An asparagine on a loop of the target, a DUF922 domain-containing protein from Acidobacteriota, draws hydrogen bonds from all three CDRs of the starting nanobody. Beside it lies a largely hydrophobic surface made of loop prolines and one face of a helix.

The target sequence is: MRPNHRLPQNSPLKFVFPKITLAKQFARTRIDFSHFLKRRIFQMAITIRATPSTLTWANFTVTANQILDPADGTLVDAYTSFNYNLPNLPPRKVSGRLYFPDPWNISITPKAQVWTSVTQTAALLSHEQWHYDVGIVTGRALVRRLASASGATMGEMLSILNEAVTLHFHTRAGILQKRYDKDTRHGTNAYYQKIWKDRMTQCLANPKADQIGGFWL

The starting nanobody is: QVQLVESGGGLAQAGGSLRLSCAASGRTLSTYNVAWFRQPPGKEREFVAAGPRSWGYSYYADSVKGRFTISRDNAKNTVYLQMNSLKPEDTAVYYCAAAGGLSLSFPGQYDYWGQGTQVTVSS

Backbone model:
């Protein structure tokens, strides 16, 4: 039996504003509330911050030789993956349980190399951008997992974090990276390059995406 | 920049103990997360232990939990790995690593590495 799942709508915040009538409070609250909610949501959320969000060739280290792709042993003209940084801020305690920090900004940065003999074209850069975008989309799935997690001890929270990082940033990202390069023949198959590009564009446009092309994020 | 130097490796008998040291220079370790990794013969580098800095807690691979203890002496700018109840499977080159952010069990999370120290555990 599989449940038919929908993403829950969470709108949990209630606020009281003294010294104005209810009608004035709603009017002011709608203007100030919208501004307040944006600031409060941003400050209370676990987020992915990619710096940059869009690659340029300046983000690439130039190499003297072709790069060995560790996933399949192929020598490639360019190689891109991502680094991630987890800030040190410790879990917070709420009613006897520990929760991941709020706010907590997990950063994604490029790990990118290009062979000196390669012409740095827009098409090649677009291929490498997809490899970097994997960090963003798997990171959003990670963030949703962490946002719903709690534990009784710091040791449990560390275990939860390590398992989530392993699943999203290593296992699932690795499967996606390998499948993309297999289908696109490291960027030389224009048909699959377009298919996967379109899938990633749709995935990036939906911050709650949990799959791309039938693969888990 | 921080430089890391491991010491205290050597030959031990099964059931014995060793204490590894990771001395840092250039910068104080108090602002870094520090971990130990090891590379068994013919295998990839694997996580051993991390901490204690962020969250006040130490984190261990299941294979060493209860036998190994990571500790730190900030006055000596040194991190230790106390290895008790050693097994032949603990034979490896042991590496100390440091990172500025919260870092867990993946080598790629660490920016600074020592040269390694050999630990050999005989039957």
């Amino acid at each position: 039996m599989r449940p038919n799942h929908r993403l829950p709508q969470n709108s949990p915040l209630k606020f009281v504003f003294p010294k104005i009538t209810l009608a004035k409070q709603f009017a002011r609250t709608r203007i100030d509330f919208s501004h307040f909610l944006k600031r409060r949501i941003f400050q209370m959320a676990i987020t992915i911050r990619a710096t940059p969000s869009t690659l340029t060739w300046a983000n690439f280290t130039v190499t003297a030789n072709q790069i060995l792709d560790p996933a399949d042993g192929t020598l490639v003209d360019a190689y891109t993956s991502f680094n991630y940084n987890l800030p040190n801020l410790p879990p917070r305690k709420v009613s006897g349980r520990l929760y991941f920090p709020d706010p907590w900004n997990i950063s994604i940065t490029p790990k990118a190399q290009v062979w000196t003999s390669v012409t740095q074209t827009a098409a090649l850069l677009s291929h490498e951008q997809w490899h970097y975008d994997v960090g963003i989309v798997t990171g959003r799935a990670l963030v949703r997992r962490l946002a719903s997690a709690s534990g009784a001890t710091m040791g449990e929270m560390l275990s939860i974090l390590n398992e989530a990082v392993t699943l999203h940033f290593h296992t699932r990202a690795g499967i996606l990276q390998k499948r993309y390069d297999k289908d696109t023949r490291h960027g030389t198959n224009a048909y699959y390059q377009k298919i996967w590009k379109d899938r990633m564009t749709q995935c990036l446009a939906n911050p709650k995406a949990d799959q791309i092309g039938g693969f888990w994020l | 920049q921080v430089q890391l130097v491991e010491s205290g490796g050597g030959l031990a008998q099964a059931g014995g103990s060793l204490r590894l040291s990771c001395a840092a220079s250039g910068r104080t370790l108090s602002t870094y997360n520090v971990a130990w990794f090891r590379q068994p013969p013919g295998k990839e580098r694997e996580f051993v232990a991390a901490g204690p800095r962020s969250w006040g807690y130490s984190y261990y691979a299941d294979s060493v939990k209860g036998r190994f203890t990571i500790s730190r002496d900030n006055a000596k700018n040194t991190v230790y790995l106390q290895m008790n109840s050693l097994k032949p499977e603990d034979t490896a080159v042991y590496y100390c690593a440091a990172a500025g952010g919260l870092s867990l069990s993946f080598p790629g999370q660490y920016d600074y590495w020592g040269q390694g120290t050999q630990v050999t555990v005989s039957s």

Numbering is sequential along each chain, with no antibody scheme. Every structure and every effect described here is computed, and none has been measured.

The asparagine is target N88, bonded by the side chains of binder N33 and S54 and the backbone of binder G100 and L102. In CDR2, binder W55 lies between target P90 and P91 and the helix residues M154, M157 and L158, with binder Y57 and Y59 also against the helix. In CDR3, binder L104, S105 and F106 follow that helix from target L161 to H170, and binder Q109 meets target Y84. Each step makes its replacements in the template, the best design so far.

The first step, L104->Y/F106->Y, is a large predicted loss for binding. In the template, CDR3 L104 rests on target L161 and N162, and F106 on target V165, T166 and H170. The variant cannot be placed reliably, so there are no new contacts to read. Added bulk and hydroxyls may suit this mostly nonpolar surface poorly.

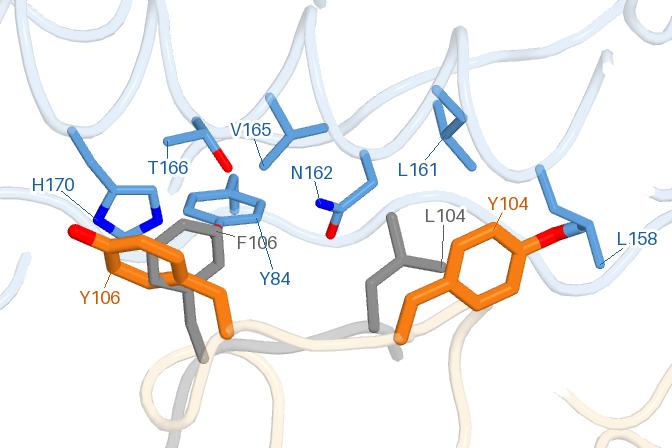
Binder L104->Y/F106->Y near target L161, N162, V165 and H170, with old side chains gray, new ones orange and target residues blue. Each close-up shows one of several predicted models, with close polar atoms joined by dashes; the description keeps to bonds found in a majority of the models.

Carrying Y59->W/L102->D, the nanobody is expected to bind far more weakly than the template, and again its position is uncertain. CDR2 Y59 had a hydrogen bond to target N162, while CDR3 L102 lay against target L86 and W104. A carboxylate is an awkward substitute among such hydrophobic neighbours, though the larger ring at 59 could also contribute.

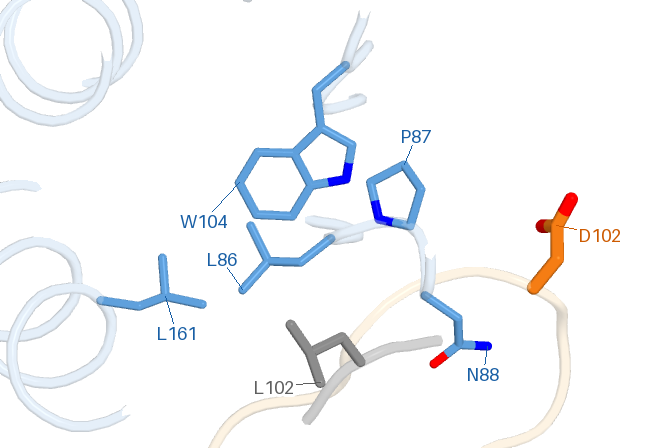
Binder L102->D, laid onto the earlier pose, with target L86, N88 and W104.

The P52->L/G100->V variant is predicted to associate more readily, and becomes the template. CDR2 P52 had no steady contact, whereas the leucine reaches target L158. CDR3 V100 keeps the glycine's backbone bond to target N88. Binder F106 gains target N162, while W55 gives up target F100 and its bond to L89. Covering L158 is a plausible benefit, but valine might also help by stiffening CDR3.

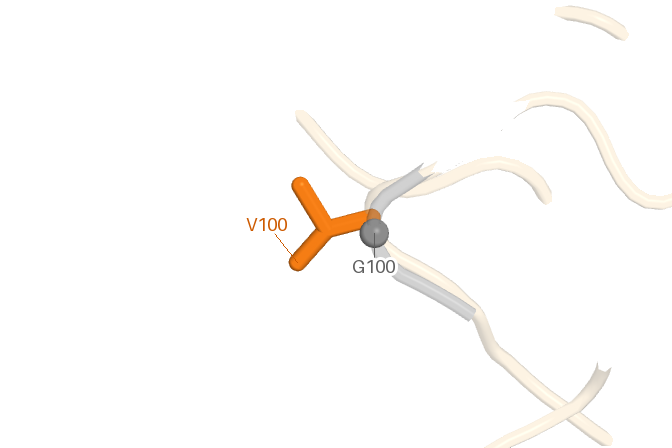
Binder G100->V, with no target residue close enough to be drawn.

L102->F/S105->D is a heavy loss for computed binding. The phenylalanine keeps the backbone bond to target L86 and extends to L158 and L161, but the aspartate only grazes target N162, to which serine was hydrogen bonded. Binder L104 loses target L161, and W55 its bond to N88. The ring may be gaining contacts at its neighbours' expense.

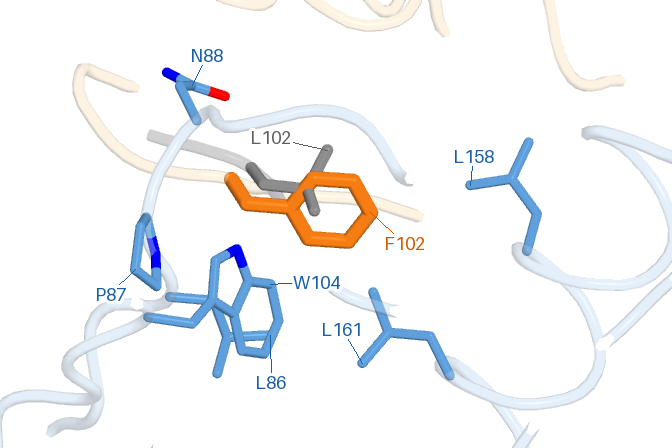
Binder L102->F among target L86, W104, L158 and L161.

With N33->R/G101->I, the nanobody is predicted to be a much weaker binder. The CDR1 arginine still bonds to target N88, and the CDR3 isoleucine meets target N85, which glycine only brushed. However, the backbone bonds from binder V100 to target N88 and from binder L102 to target L86 disappear. Either larger side chain could be easing CDR3 away from the target loop.

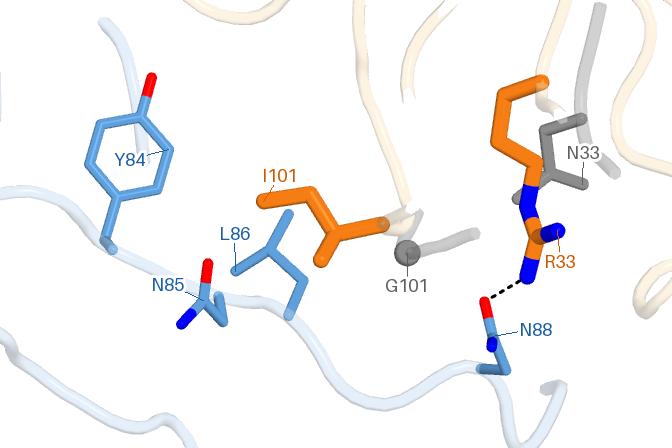
Binder N33->R/G101->I beside target N85, L86 and N88.

The S54->A/G101->K variant is expected to associate more readily and takes over as the template. CDR2 A54 stays against target N88 without the serine's hydrogen bonds, so those are evidently dispensable here. K101 lies along target N85 and hydrogen bonds to it. A flexible chain with a polar tip may suit this spot better than branched isoleucine, although each came with a different partner replacement.

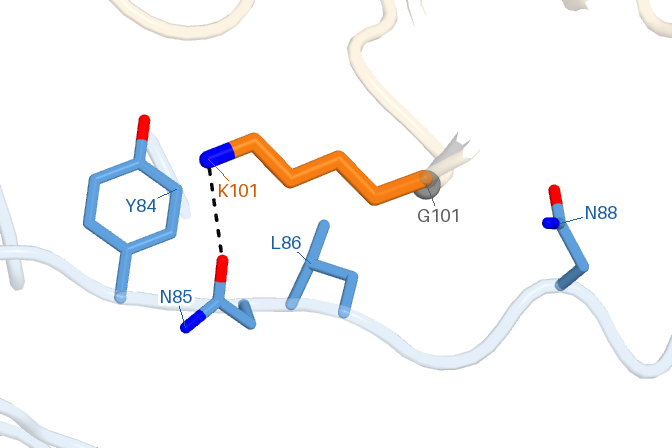
Binder G101->K with target Y84, N85, L86 and N88.

W55->Y/S105->K is a large loss in predicted binding. Tyrosine retains target P90, P91 and M154, but loses M157, L158 and L161, and bonds to the backbone of L89 instead of N88. It seems too small to span loop and helix as the indole does. Lysine touches target N162 without the serine's hydrogen bond, and binder F106 loses that residue too.

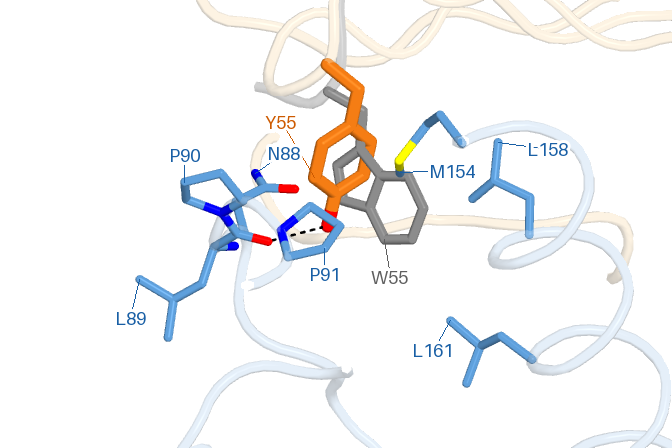
Binder W55->Y with target N88, L89, P90, P91 and M154.

Carrying Y59->M/S105->T, the nanobody is predicted to bind more strongly, and this becomes the template. The pose shifts. Methionine keeps target L158 and lets go of N162, while threonine bonds to target N162 through both side chain and backbone and also touches target P12. Binder L102 gains contact with target N88, and L104 with L86. Threonine plausibly helps by adding a methyl while keeping the hydroxyl, but methionine may share the credit.

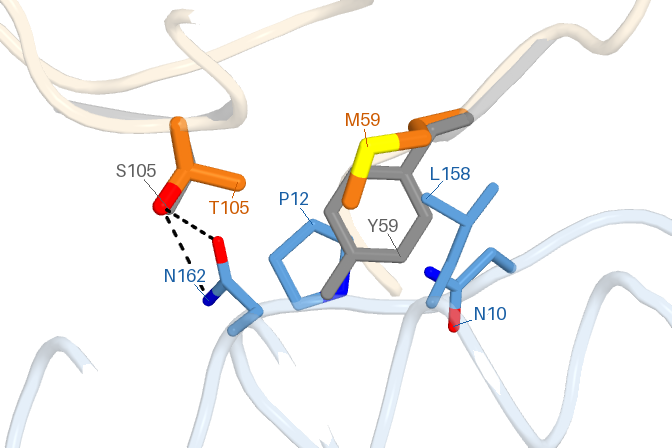
Binder Y59->M/S105->T with target P12, L158 and N162, the old binder laid onto the new pose.

The W55->F/L104->F variant is computed to associate far less readily than the template. F55 has no donor for the bond to the target N88 backbone, and it misses M157 and L161. F104 trades target L86 and N162 for L158. As the pose moves, binder T105 loses its backbone bond to target N162, so both CDR2 and CDR3 appear less well seated.

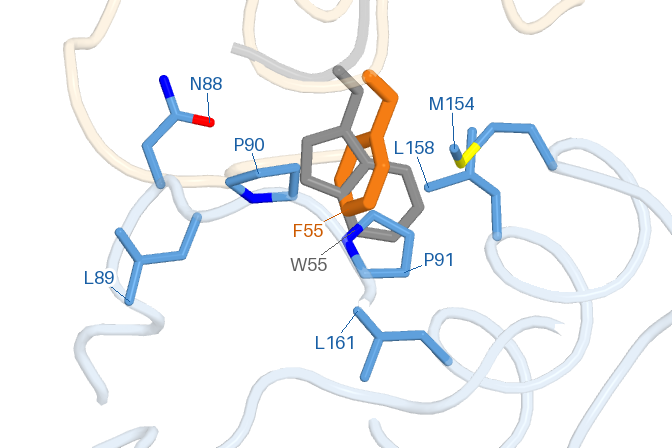
Binder W55->F with target N88, P90, P91, M154 and L158.

M59->V/F106->I is another large predicted loss. Valine still touches target L158, but isoleucine keeps only H170 of the target stretch that phenylalanine covered from N162 onward. Binder L104 picks up target V165 in the shifted pose, while T105 loses its backbone bond to N162. Hydrophobicity alone may not replace a broad, flat ring at 106.

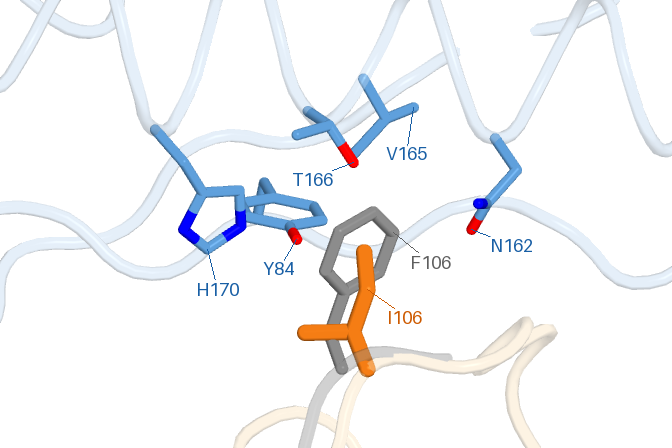
Binder F106->I beside target N162, V165, T166 and H170.

With M59->Y/Q109->N, the nanobody is expected to be a weaker binder. The restored tyrosine keeps target L158 and bonds to S159, and the shorter CDR3 amide adds a bond to target Y84. Against that, the pose shifts and binder L104 loses target N162. The contacts do not readily explain this result, and extra hydrogen bonds clearly guarantee nothing.

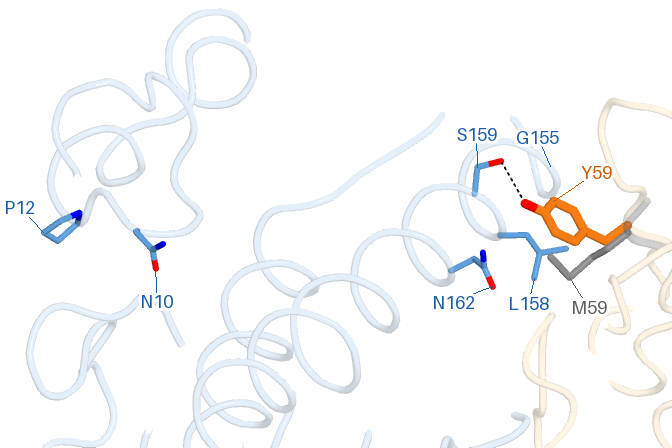
Binder M59->Y with target L158, S159 and N162.

The W55->N/Y57->Q variant is predicted to associate less readily. Asparagine retains only target M154 from the tryptophan's wide footprint, and glutamine keeps target M154 and L158 but loses G155. Binder L102 also leaves target N88 as the pose moves. These polar amides probably make a poor cover for the prolines and methionines.

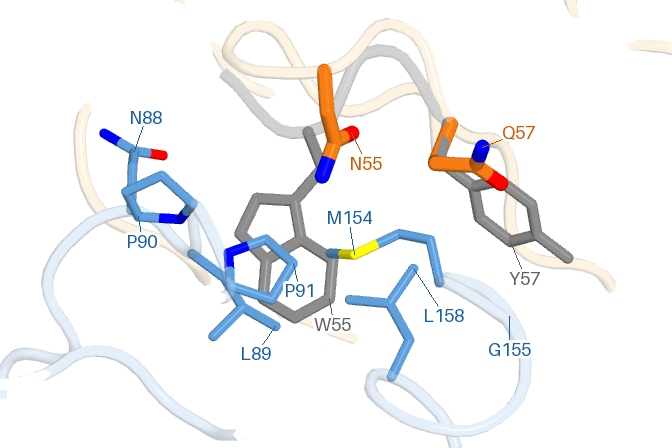
Binder W55->N/Y57->Q with target P90, P91, M154, G155 and L158.

Y57->M/L102->D is a severe loss for modelled binding. Methionine reproduces the tyrosine's contacts with target M154, G155 and L158. Aspartate, however, gives up the leucine's contact with target L86 and offers only a backbone bond to N88. In the altered pose, binder N33 and W55 both lose their bonds to target N88, which points suspicion at the aspartate.

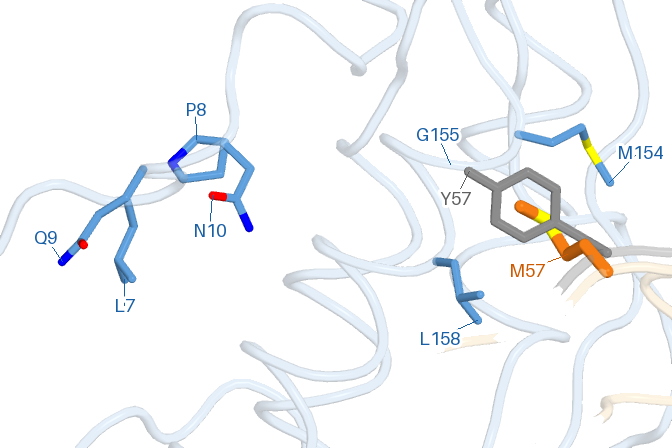
Binder Y57->M with target M154, G155 and L158.

Carrying R53->Y/Y57->M, the nanobody is predicted to bind about as well as the template, which is retained. CDR2 position 53 makes no steady contact with either side chain. M57 holds target M154 and L158, and binder W55 gains target F100 as the pose shifts. Methionine thus looks tolerable at 57, strengthening the case against L102->D in the previous step.

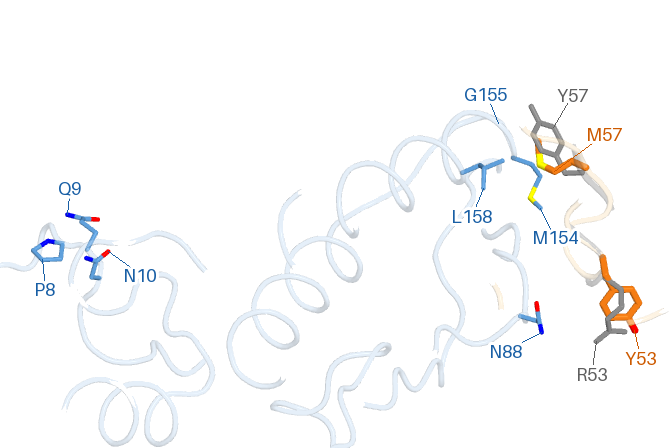
Binder R53->Y/Y57->M with target N88, M154, G155 and L158.

The W55->V/S58->V variant is expected to associate less readily. Valine at 55 has no lasting contact with the target, and CDR2 position 58 has none before or after. The pose moves, and binder A54 and L102 both come away from target N88. Losing the indole is the likely cause, though the contacts do not explain why this costs less than the steps with smaller rings at 55.

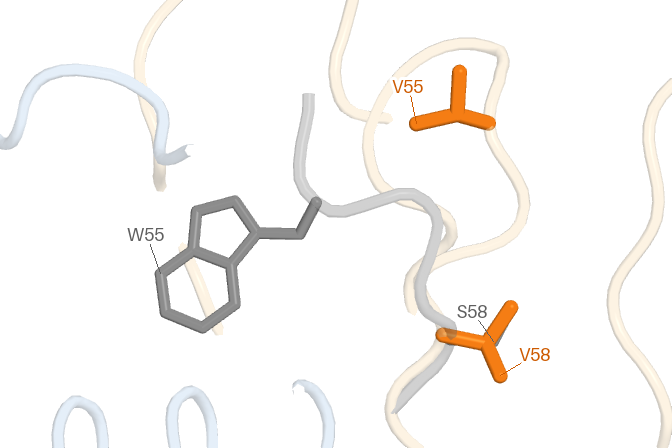
Binder W55->V/S58->V, the old binder laid onto the new pose, with no target residue close enough to be drawn.

T105->R/Q109->L is a large computed loss for binding. Leucine still lies against target Y84, but arginine loses target P12 and the threonine's hydrogen bonds to N162, merely touching it. With the shift in pose, binder M59 leaves target L158 and F106 leaves N162. Like aspartate and lysine, arginine seems unable to do the work of a small hydroxyl at 105.

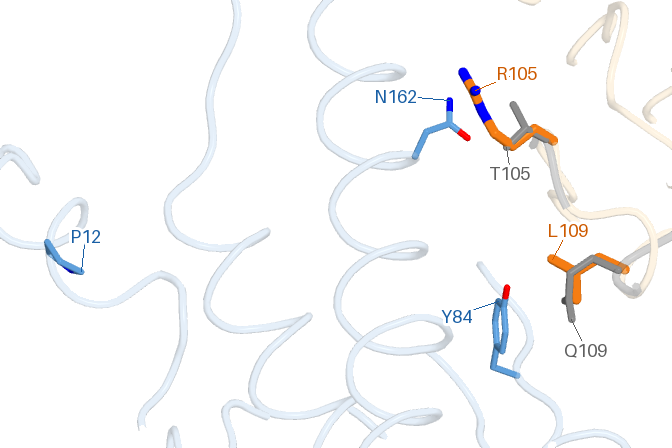
Binder T105->R/Q109->L with target P12, Y84 and N162.

With L102->F/F106->R, the nanobody is predicted to bind far more weakly. F102 again reaches target L161, and binder W55 again loses its bond to target N88, consistent with crowding. Arginine bonds to target T166 and H170 but abandons N162 and V165. The pose shifts, and binder T105 loses its backbone bond to target N162. The new polar contacts apparently fail to compensate.

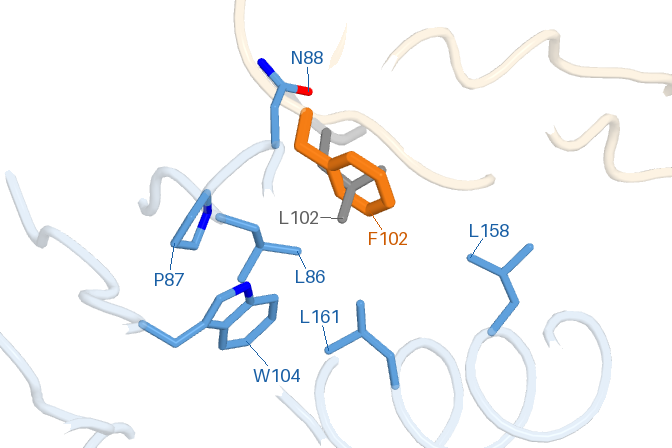
Binder L102->F with target L86, N88, L158 and L161.

The L104->I/F106->L variant is expected to associate much less readily. Isoleucine keeps target L161 and N162 but exchanges L86 for L158, and leucine at 106 holds only target H170. Once more the pose moves and binder T105 loses its backbone bond to target N162. Even conservative replacements disturb this part of CDR3, suggesting that shape matters as much as hydrophobicity.

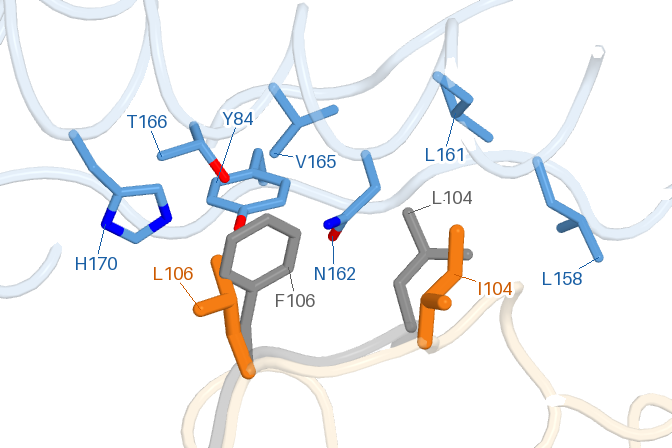
Binder L104->I/F106->L with target L158, L161, N162, V165 and H170.

The best design is therefore the template from the eighth step, carrying P52->L/S54->A/Y59->M/G100->V/G101->K/S105->T. Its predicted binding is far better than the starting nanobody's, and its interface is confidently modelled, with framework F47 also touching target P12.

Its sequence is: QVQLVESGGGLAQAGGSLRLSCAASGRTLSTYNVAWFRQPPGKEREFVAAGLRAWGYSMYADSVKGRFTISRDNAKNTVYLQMNSLKPEDTAVYYCAAAVKLSLTFPGQYDYWGQGTQVTVSS

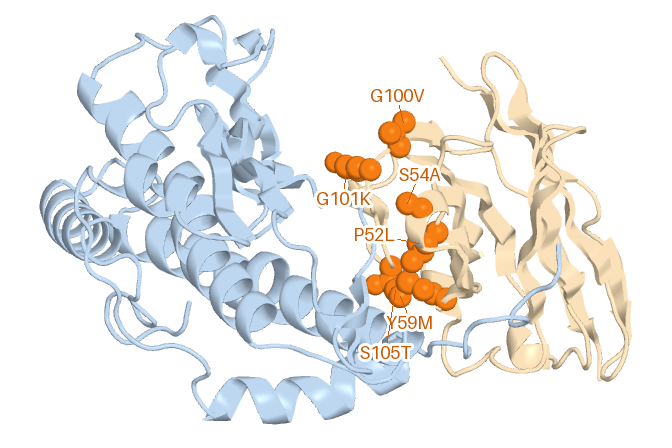
The whole final complex, with the target pale blue, the binder pale orange and side chains that differ from the start as orange spheres.

Because the replacements came in pairs, preferences at single positions remain inferences. The predictions favor a binder that holds the target's N88 loop and the neighbouring helix together. In CDR2 that means tryptophan at 55, bonded to the target N88 backbone and spanning the prolines and the helix. Leucine at 52, tyrosine or methionine at 57 and methionine at 59 cover target L158, with a small alanine at 54 and CDR1 N33 beside target N88.

In CDR3, the predictions favor valine at 100, lysine at 101 against target N85, and leucines at 102 and 104 against target L86. They also favor a small hydroxyl at 105 for target N162, threonine in the best design, phenylalanine at 106 over target V165, T166 and H170, and glutamine at 109 beside target Y84. They argue against shrinking W55, placing a charge at 102 or 105, putting rings at 102 or 104, or replacing F106, even when the newcomer offers hydrogen bonds of its own.